Side-chain requirements of a minibinder directed at a Rhabditida phosphatase

The binder covers a patch of helices and loops on a protein-serine/threonine phosphatase from Rhabditida, where aromatic and aliphatic side chains lie among arginines and lysines.

Target sequence: MSRIGVFGQISEITNHLFLSGAGCLKPEKIRQKQIVFIVNATTEEPNSYIQGVEYMKVRIDDHPFARIQDYFDQVADKIKAVKDRGGRTLVHCMAGVSRSASLVMIYLVKHERMTLRQAYHFVRSARPVIRPNVGFWKQMVDYEKRFRGE

Starting sequence of the 93-residue minibinder: QSEEILEKVYKELEVILQSLFELVMENDGDDEDMEILVHFVQLYEKAENVEEVYEVFKQMKEEVEENDFSEADEIILDEFKSQIEKIESYISQ

Backbone model:
């Protein structure tokens, strides 16, 4: 698969959860995949406001000092709530490699009973280009410890 | 100029730390390995000048040398050596 092809794809993480960059949000693709909820994990990309789709904007920069941890629970819990209603979620940032990947990994840790390592391997198998920044790695490791009472 | 050098050195440390996280995750590193990396990110976050970043590089290299961090330890150690020499060049200017 070419590097452009991977970045241009909406990656299916689970049957209800998708991960991508910002350039993949064409209404026909979103409808085809029956996505009803979109998490926009950028400061720089406006919501596309596709008809019939609910949005959550997570205003986070792809920077090691950005506090992505402040959004972990609310994003993970909303993805779970959408799943429980039979809906499908897309989580995206600009390139789909750091911000959105981190939020998806934490959902898997919190609600799919994965370790952070399992979540990383699971997401990377579906989208090999993911590469969380070092600050997000630290925040995810700290989250896993607190989540498990450490 | 020194701000430009600091940004370069800071970015180089960031890249190596990112690669170490990925190696530990890919090679079934244990919780102790992850704690070491988290500690180095904390040091990275606190470093305010080139000399402090240089010290973080040296500590990381020592840690990789003293432990079986990953199967790619020699490649990682060669990268540390290269970056340390580059930083030493910046400091001596």
């Amino acid at each position: 698969m070419s590097r452009i092809g991977v970045f241009g794809q909406i990656s299916e993480i689970t049957n209800h959860l998708f991960l991508s960059g910002a350039g993949c949000l064409k209404p026909e693709k979103i409808r085809q995949k029956q996505i009803v909820f979109i998490v926009n994990a950028t400061t720089e990309e406006p919501n596309s406001y596709i008809q019939g789709v609910e949005y959550m904007k997570v205003r986070i920069d792809d920077h090691p000092f950005a506090r992505i941890q402040d959004y972990f629970d609310q994003v993970a819990d909303k993805i779970k709530a959408v799943k429980d209603r039979g809906g499908r979620t897309l989580v995206h940032c600009m390139a789909g490699v750091s911000r959105s990947a981190s939020l998806v990994m934490i959902y898997l840790v919190k609600h799919e009973r994965m370790t952070l390592r399992q979540a990383y391997h699971f997401v990377r198998s579906a989208r090999p280009v993911i590469r969380p920044n070092v600050g997000f790695w630290k925040q995810m490791v700290d989250y896993e410890k607190r989540f498990r009472g450490e | 100029q020194s701000e430009e050098i600091l940004e370069k050195v800071y970015k180089e440390l960031e890249v190596i730390l990112q690669s170490l996280f990925e190696l530990v995750m890919e090679n079934d590193g244990d919780d102790e390995d992850m704690e070491i990396l988290v500690h180095f990110v904390q040091l990275y976050e606190k470093a305010e000048n080139v000399e402090e970043v240089y010290e973080v590089f040296k500590q990381m290299k020592e840690e990789v040398e003293e432990n079986d961090f990953s199967e790619a330890d020699e490649i990682i150690l060669d990268e540390f050596k290269s970056q340390i020499e580059k930083i030493e060049s910046y400091i001596s200017q």

The target's helices present Tyr120, Val134, Trp137 and Val141 alongside the basic Arg117, Arg124, Lys138 and Lys145, while its loops contribute Pro64, Phe65 and the stretch from Arg131 to Asn133. The binder meets this surface with its first two helices and the loop between them. All structures and binding effects described here are computed predictions, not measurements. Each mutant is made from, and compared with, the best design so far, called the template.

1. Glu14Ile and Met25Glu alter helix 1, where Glu14 rests against the target's Pro64 and Val134. Binder Met25 lies against target Leu116, Arg117, Tyr120 and Trp137, and its backbone hydrogen-bonds to Arg117 and His121. Carrying both mutations, the design is probably a far weaker binder than the template. It cannot be placed reliably on the target. A charge in methionine's largely nonpolar site is a plausible cause, although the mutations are not separated.

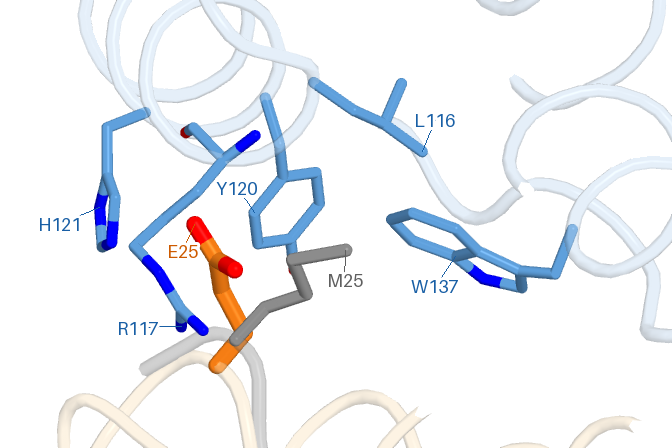
Met25Glu, with the mutant laid onto the template's pose, showing the old side chain in gray, the new in orange and target Leu116, Arg117, Tyr120, His121 and Trp137 in blue. Throughout, dashed lines are the polar contacts of just the one model drawn; a bond that most other predictions lack is treated as absent in the text.

2. Gln18Phe replaces a helix 1 glutamine that touches target Val134 and hydrogen-bonds to Arg131 and the backbone of Arg131 and Pro132. Glu26Val replaces the salt-bridge partner of target Arg124. If these mutations are made, the binder is predicted to bind worse. Phe18 merely leans on target Arg131, Val26 grazes target His121 and Arg124, and the binder's Ser19 and Glu22 lose interactions with that same Arg131. Nonpolar contact seems a poor substitute for polar bonding here.

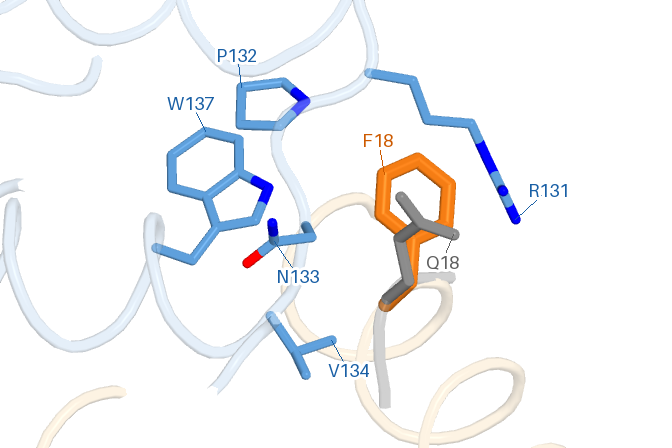
Gln18Phe with target Arg131, Pro132, Asn133, Val134 and Trp137.

3. Phe21Leu and Met25Phe change two helix 1 neighbours of target Trp137, and Glu45Thr changes a helix 2 residue touching target Phe65. Grafting them onto the template is expected to loosen its grip greatly. No dependable pose emerges. Shrinking one side chain while enlarging the next may spoil the fit around the tryptophan.

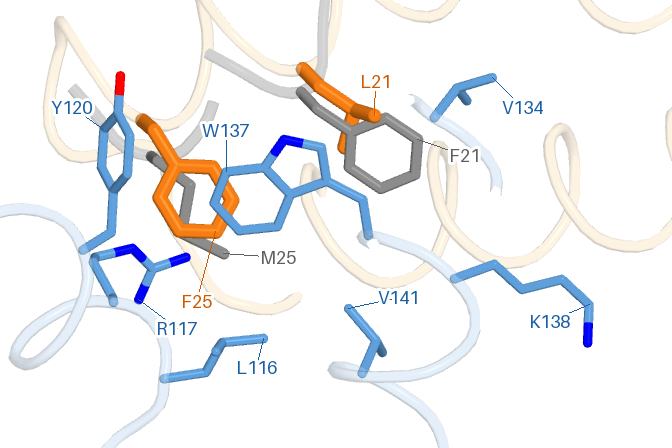
Met25Phe and Phe21Leu amid target residues including Arg117, Tyr120, Val134 and Trp137.

4. Glu22Asp and Glu26Asp shorten the helix 1 acids that pair with target Arg131 and Arg124, respectively. Carrying both, the design is probably a stronger binder, and it becomes the template. The salt bridges persist, while binder Gln18 shifts a hydrogen bond from the backbone of target Arg131 to that of Val134. Binder Met34 and Glu45 now reach target Trp137 and Lys138, respectively, though binder Glu14 leaves target Val134 and Ser19 loses its hydrogen bond. The shorter acids may let the helices settle more favorably.

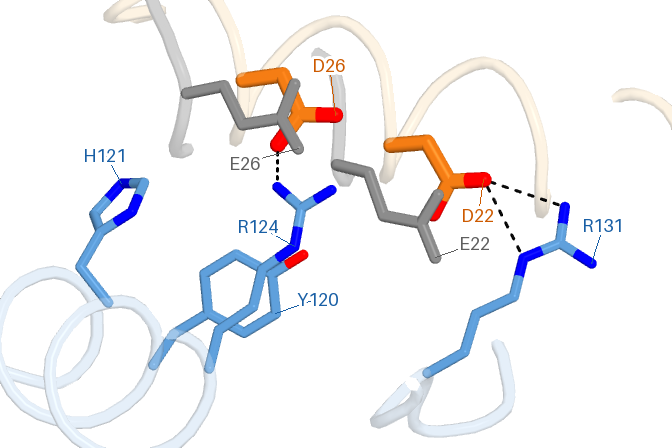
Glu26Asp and Glu22Asp with target Tyr120, His121, Arg124 and Arg131.

5. Gln18Lys, Ser19Thr and Met34Leu replace, in turn, the residue bonded to the target backbone at Pro132 and Val134, one that skims Arg131, and a helix 2 contact with Trp137. With these made, binding is predicted to be worse. Lys18 lies along target Arg131, Asn133 and Val134 without the backbone bonds, Thr19 remains marginal, and Leu34 only brushes target Arg117. Losing either the amide or methionine's reach could be responsible.

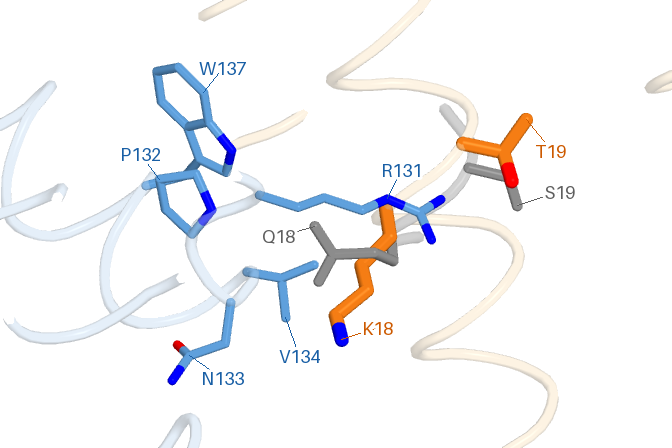
Gln18Lys and Ser19Thr with target Arg131, Pro132, Asn133, Val134 and Trp137.

6. Phe21Tyr adds a hydroxyl to the ring seated on target Val134 and Trp137, and Glu35Asp shortens the helix 2 acid paired with target Lys145. Grafting the pair onto the template loosens its modelled grip. Both new residues keep those interactions, so the contacts do not explain the decline.

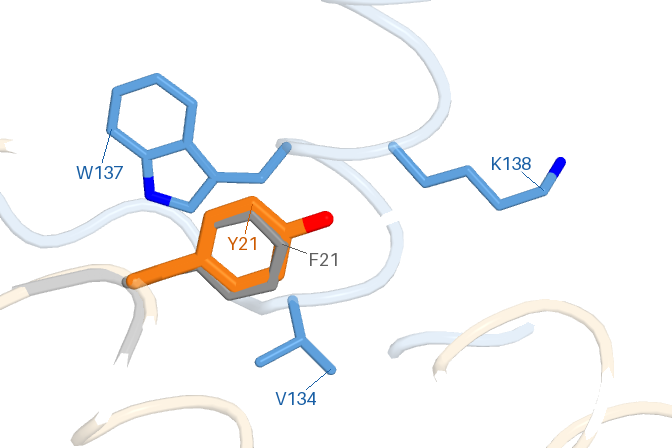
Phe21Tyr with target Val134, Trp137 and Lys138.

7. Phe21Tyr now accompanies Met34Tyr, so that side chains meeting target Trp137 from both helices change. Carrying these, the design is probably a much weaker binder than the template. Its position on the target is uncertain. Comparison with the preceding mutant hints that a rigid ring fits poorly in place of the binder's flexible Met34.

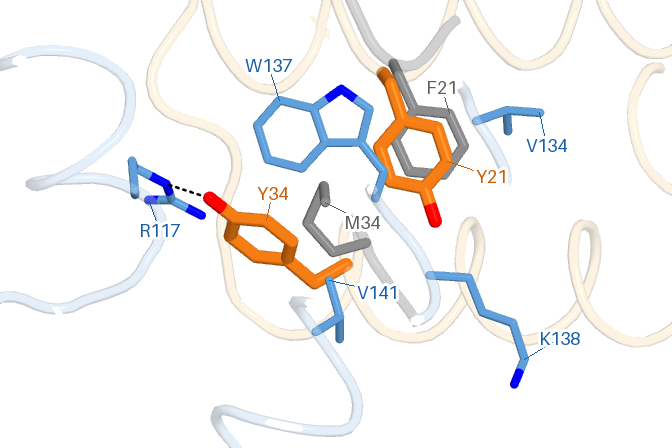
Phe21Tyr and Met34Tyr with target Arg117, Val134, Trp137, Lys138 and Val141.

8. Phe21Leu and Met34His exchange the same partners of target Trp137 for a smaller aliphatic group and a polar ring. If both are made, the binder is expected to bind far worse. Again the model yields no trustworthy arrangement. The tryptophan's surroundings may need side chains that are both nonpolar and closely matched in shape.

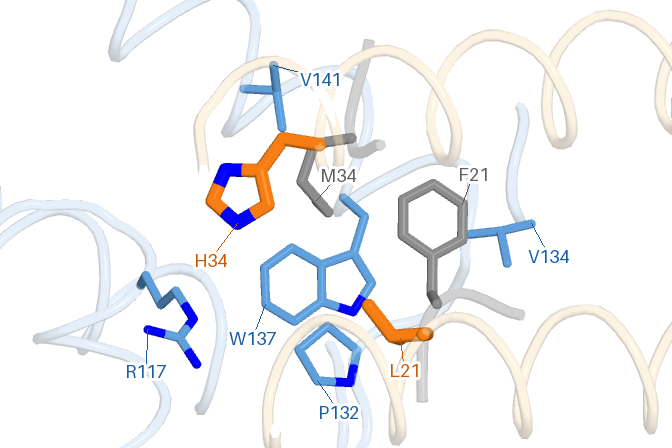
Phe21Leu and Met34His with target Arg117, Pro132, Val134, Trp137 and Val141.

9. Glu14Arg reverses a charge beside target Pro64, Asp26Gly removes the acid paired with target Arg124, and Val38Thr alters a helix 2 contact with target Lys138 and Val141. Grafting all three onto the template sharply loosens its predicted grip. Arg14 and Thr38 keep their neighbours, but Gly26 makes no lasting contact and binder Met34 leaves target Trp137. The lost salt bridge and glycine's low helix propensity may both contribute.

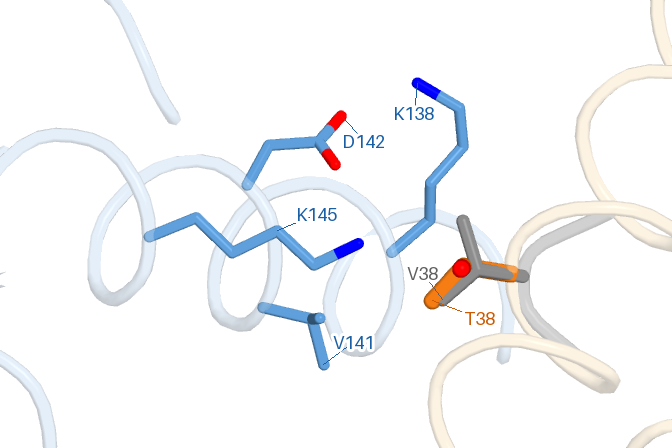
Val38Thr with target Lys138, Val141, Asp142 and Lys145.

10. Glu14Ile changes the contact with target Pro64, and Met25Tyr the side chain nestled against target Arg117, Tyr120 and Trp137. Carrying them, the design is probably a weaker binder than the template. The pose shifts: Ile14 touches target Pro64 and Phe65, while Tyr25 meets target Arg131 and hydrogen-bonds to Trp137 and the Pro132 backbone. Binder Gln18 loses its bond to that backbone, Asp26 trades target Arg124 for Arg131, and binder Asp28 and Asp31 pair with target Arg3 and Arg124. Tyrosine may be too bulky for the original site, and the new salt bridges apparently do not compensate.

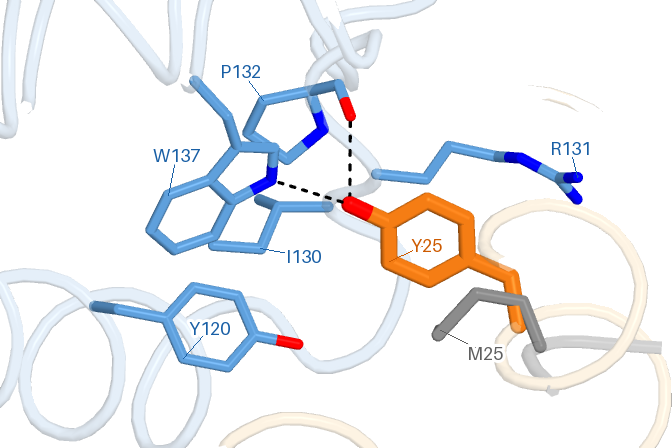
Met25Tyr, with the old binder laid onto the new pose, beside target Tyr120, Ile130, Arg131, Pro132 and Trp137.

11. Gln18Leu replaces the amide bonded to the target backbone, and Gly29Tyr a loop residue whose own backbone bonds to target Arg117. If these are made, the binder is predicted to bind worse. Leu18 retains glutamine's neighbours without its hydrogen bonds, and Tyr29 scarcely reaches target Arg117. Despite some contacts gained elsewhere, binder Phe21 and Met34 part from target Val134 and Trp137, respectively. As with phenylalanine and lysine, filling space at position 18 appears insufficient.

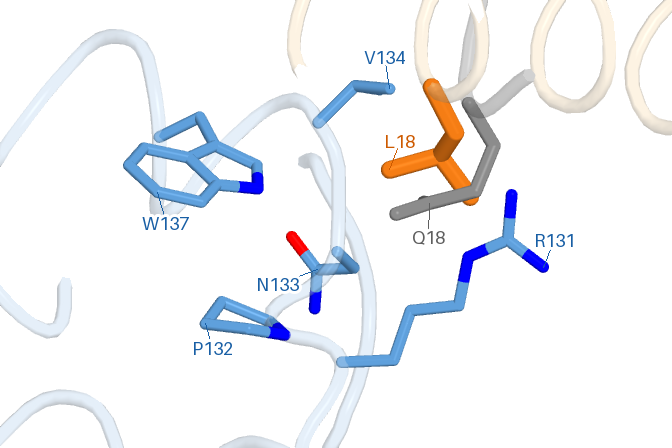
Gln18Leu with target Arg131, Pro132, Asn133, Val134 and Trp137.

12. Val41Pro and Glu45Asn fall in helix 2, where the valine touches target Val134 and Lys138 and the glutamate touches target Phe65 and Lys138. Grafting them onto the template is expected to loosen its grip severely. No well-defined complex results. Proline lacks the backbone hydrogen that a helix uses for bonding, so distortion of helix 2 is a likely cause.

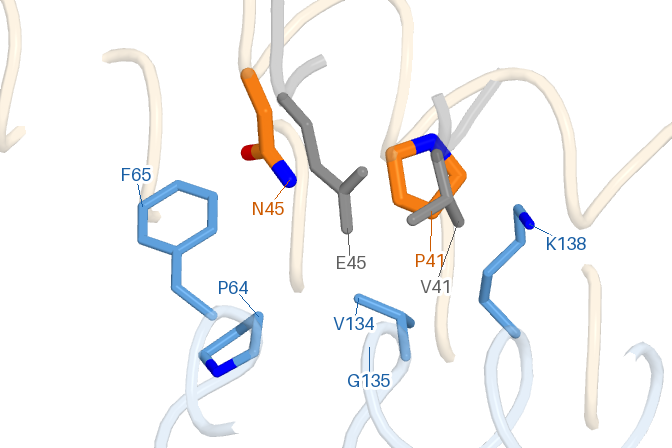
Glu45Asn and Val41Pro with target Pro64, Phe65, Val134, Gly135 and Lys138.

13. Glu45Gln neutralizes the same neighbour of target Phe65 and Lys138, while Lys81Glu changes a helix 4 residue with no stable target contact. Carrying both, the design is probably a stronger binder, and it becomes the template. Gln45 stays against target Phe65 and hydrogen-bonds to the Pro64 backbone, whereas Glu81 remains unengaged. An amide can donate to a backbone carbonyl as a carboxylate cannot, which may explain the gain, although added negative charge at position 81 could also help.

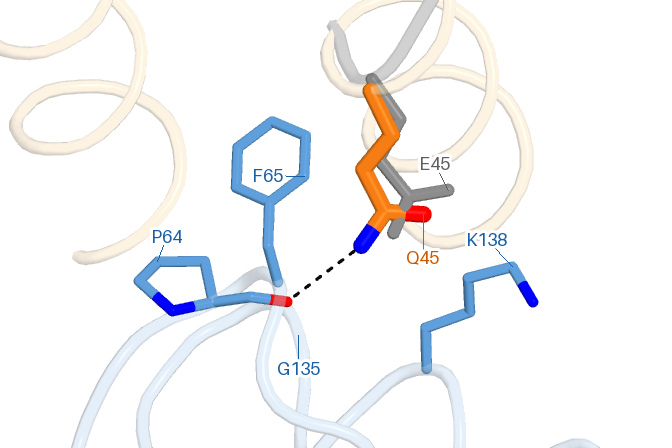
Glu45Gln with target Pro64, Phe65, Gly135 and Lys138.

14. Tyr10Gln changes a helix 1 residue that now has no persistent target contact. It comes with Met25Leu, against target Arg117, Tyr120 and Trp137, and Val38Ala, against target Lys138 and Val141. If all three are made, the binder is predicted to bind better, and this mutant becomes the template. Gln10 stays free, Leu25 keeps the aromatic contacts and the backbone bond to target His121, and Ala38 keeps valine's partners. Binder Met34 additionally reaches target Arg117 and Val141. More compact side chains may allow a snugger fit, outweighing the new approach of binder Asp31 to the like-charged target Glu144.

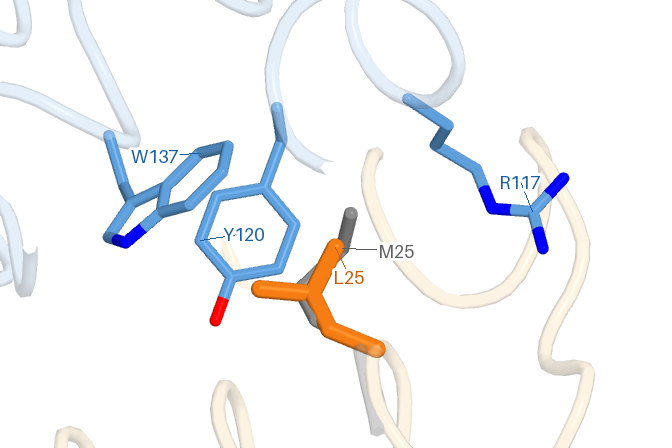
Met25Leu with target Arg117, Tyr120 and Trp137.

15. Ser19Gln, Leu25Phe and Glu35Asp alter, respectively, a glancing contact with target Arg131, the packing against Tyr120 and Trp137, and a contact with Lys145. Carrying them, the design is probably a weaker binder than the template. Gln19 disengages, Phe25 adds packing and a backbone bond with target Arg117, and Asp35 forms a salt bridge with target Lys145. However, binder Met34 loses target Trp137, perhaps because the larger ring disturbs the packing nearby.

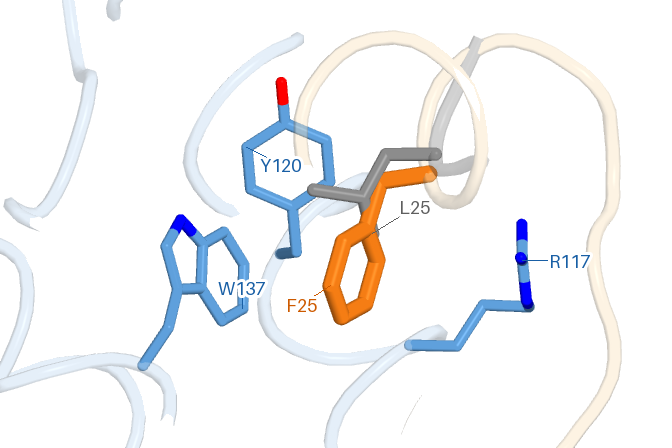
Leu25Phe with target Arg117, Tyr120 and Trp137.

16. Gly29Tyr alters the loop residue bonded to target Arg117, and Tyr44Glu the helix 2 ring lying against target Phe65. Grafting both onto the template loosens its computed grip. Tyr29 preserves the backbone bond, and binder Val24 and Leu25 also bond to that arginine, though binder Met34 leaves it. Glu44 finds no stable partner, so the lost aromatic contact is a plausible cause.

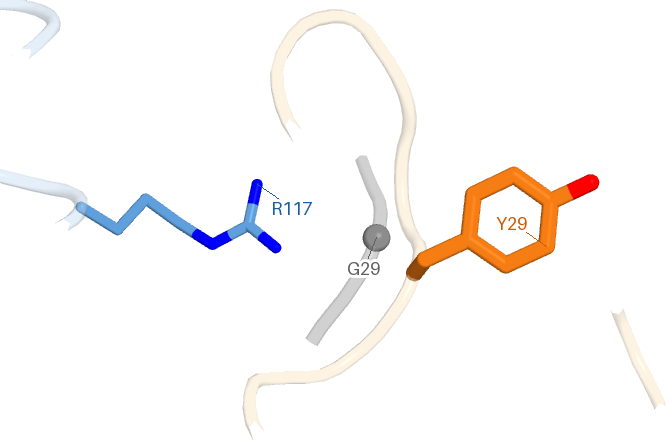
Gly29Tyr with target Arg117.

17. Val15Glu changes a helix 1 residue without a regular target partner, and Glu35Thr one that rests against target Lys145. Carrying these, the design probably binds about as well as the template, which is retained. Glu15 remains unengaged and Thr35 only skirts target Val141 and Lys145, suggesting that the acid at binder position 35 contributes little.

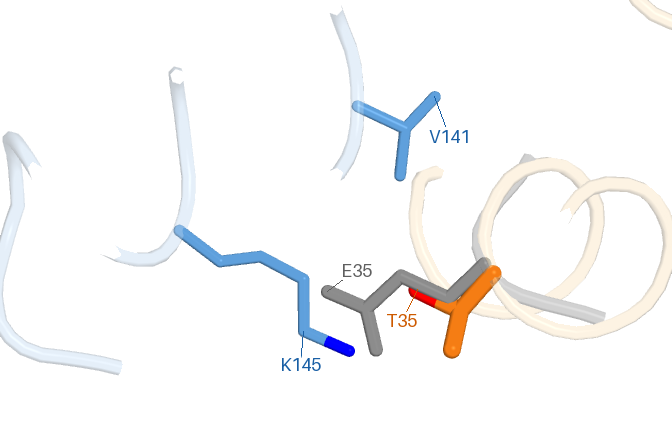
Glu35Thr with target Val141 and Lys145.

18. Asp22Glu restores the longer acid opposite target Arg131, and Glu63Tyr changes a helix 3 residue outside the interface. If both are made, the binder is expected to bind about equally well, and the template stands. Glu22 keeps the salt bridge and Tyr63 gains no lasting contact. Either acid seems adequate here, hinting that Glu26Asp mattered more in mutant 4.

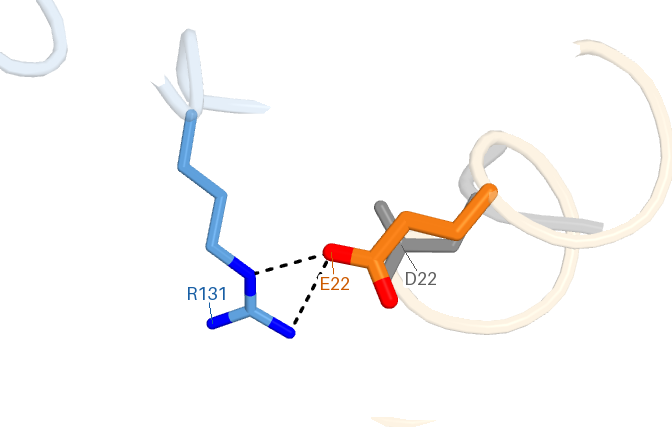
Asp22Glu with target Arg131.

The best design is mutant 14, which is predicted to bind far better than the starting design, with a confidently modelled interface. It carries Tyr10Gln, Glu22Asp, Met25Leu, Glu26Asp, Val38Ala, Glu45Gln and Lys81Glu.

Final sequence: QSEEILEKVQKELEVILQSLFDLVLDNDGDDEDMEILAHFVQLYQKAENVEEVYEVFKQMKEEVEENDFSEADEIILDEFESQIEKIESYISQ

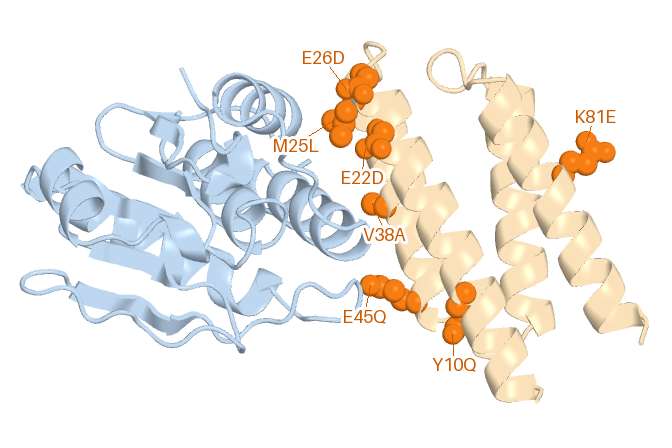
The whole final complex, with the target in pale blue, the binder in pale orange and side chains that differ from the start as orange spheres.

Because every mutant combines mutations, preferences at single positions remain inferences. The predictions favor a closely fitted nonpolar centre around target Val134, Trp137 and Val141, supplied by the binder's Leu17, Phe21, Met34 and Val41, with leucine or methionine at 25 and a small nonpolar residue such as alanine at 38. Around it, they favor glutamines at binder positions 18 and 45 to hydrogen-bond to the target backbone, either acid at 22 for target Arg131, and aspartate at 26 for target Arg124. They also favor keeping binder Gly29 beside target Arg117 and binder Tyr44 against target Phe65.

The predictions disfavor charged or aromatic residues at binder position 25, replacement of Gln18, Phe21 or Met34, removal of the acid at 26, and proline within helix 2. Extra salt bridges do not appear to make up for disturbed packing around the target's Trp137.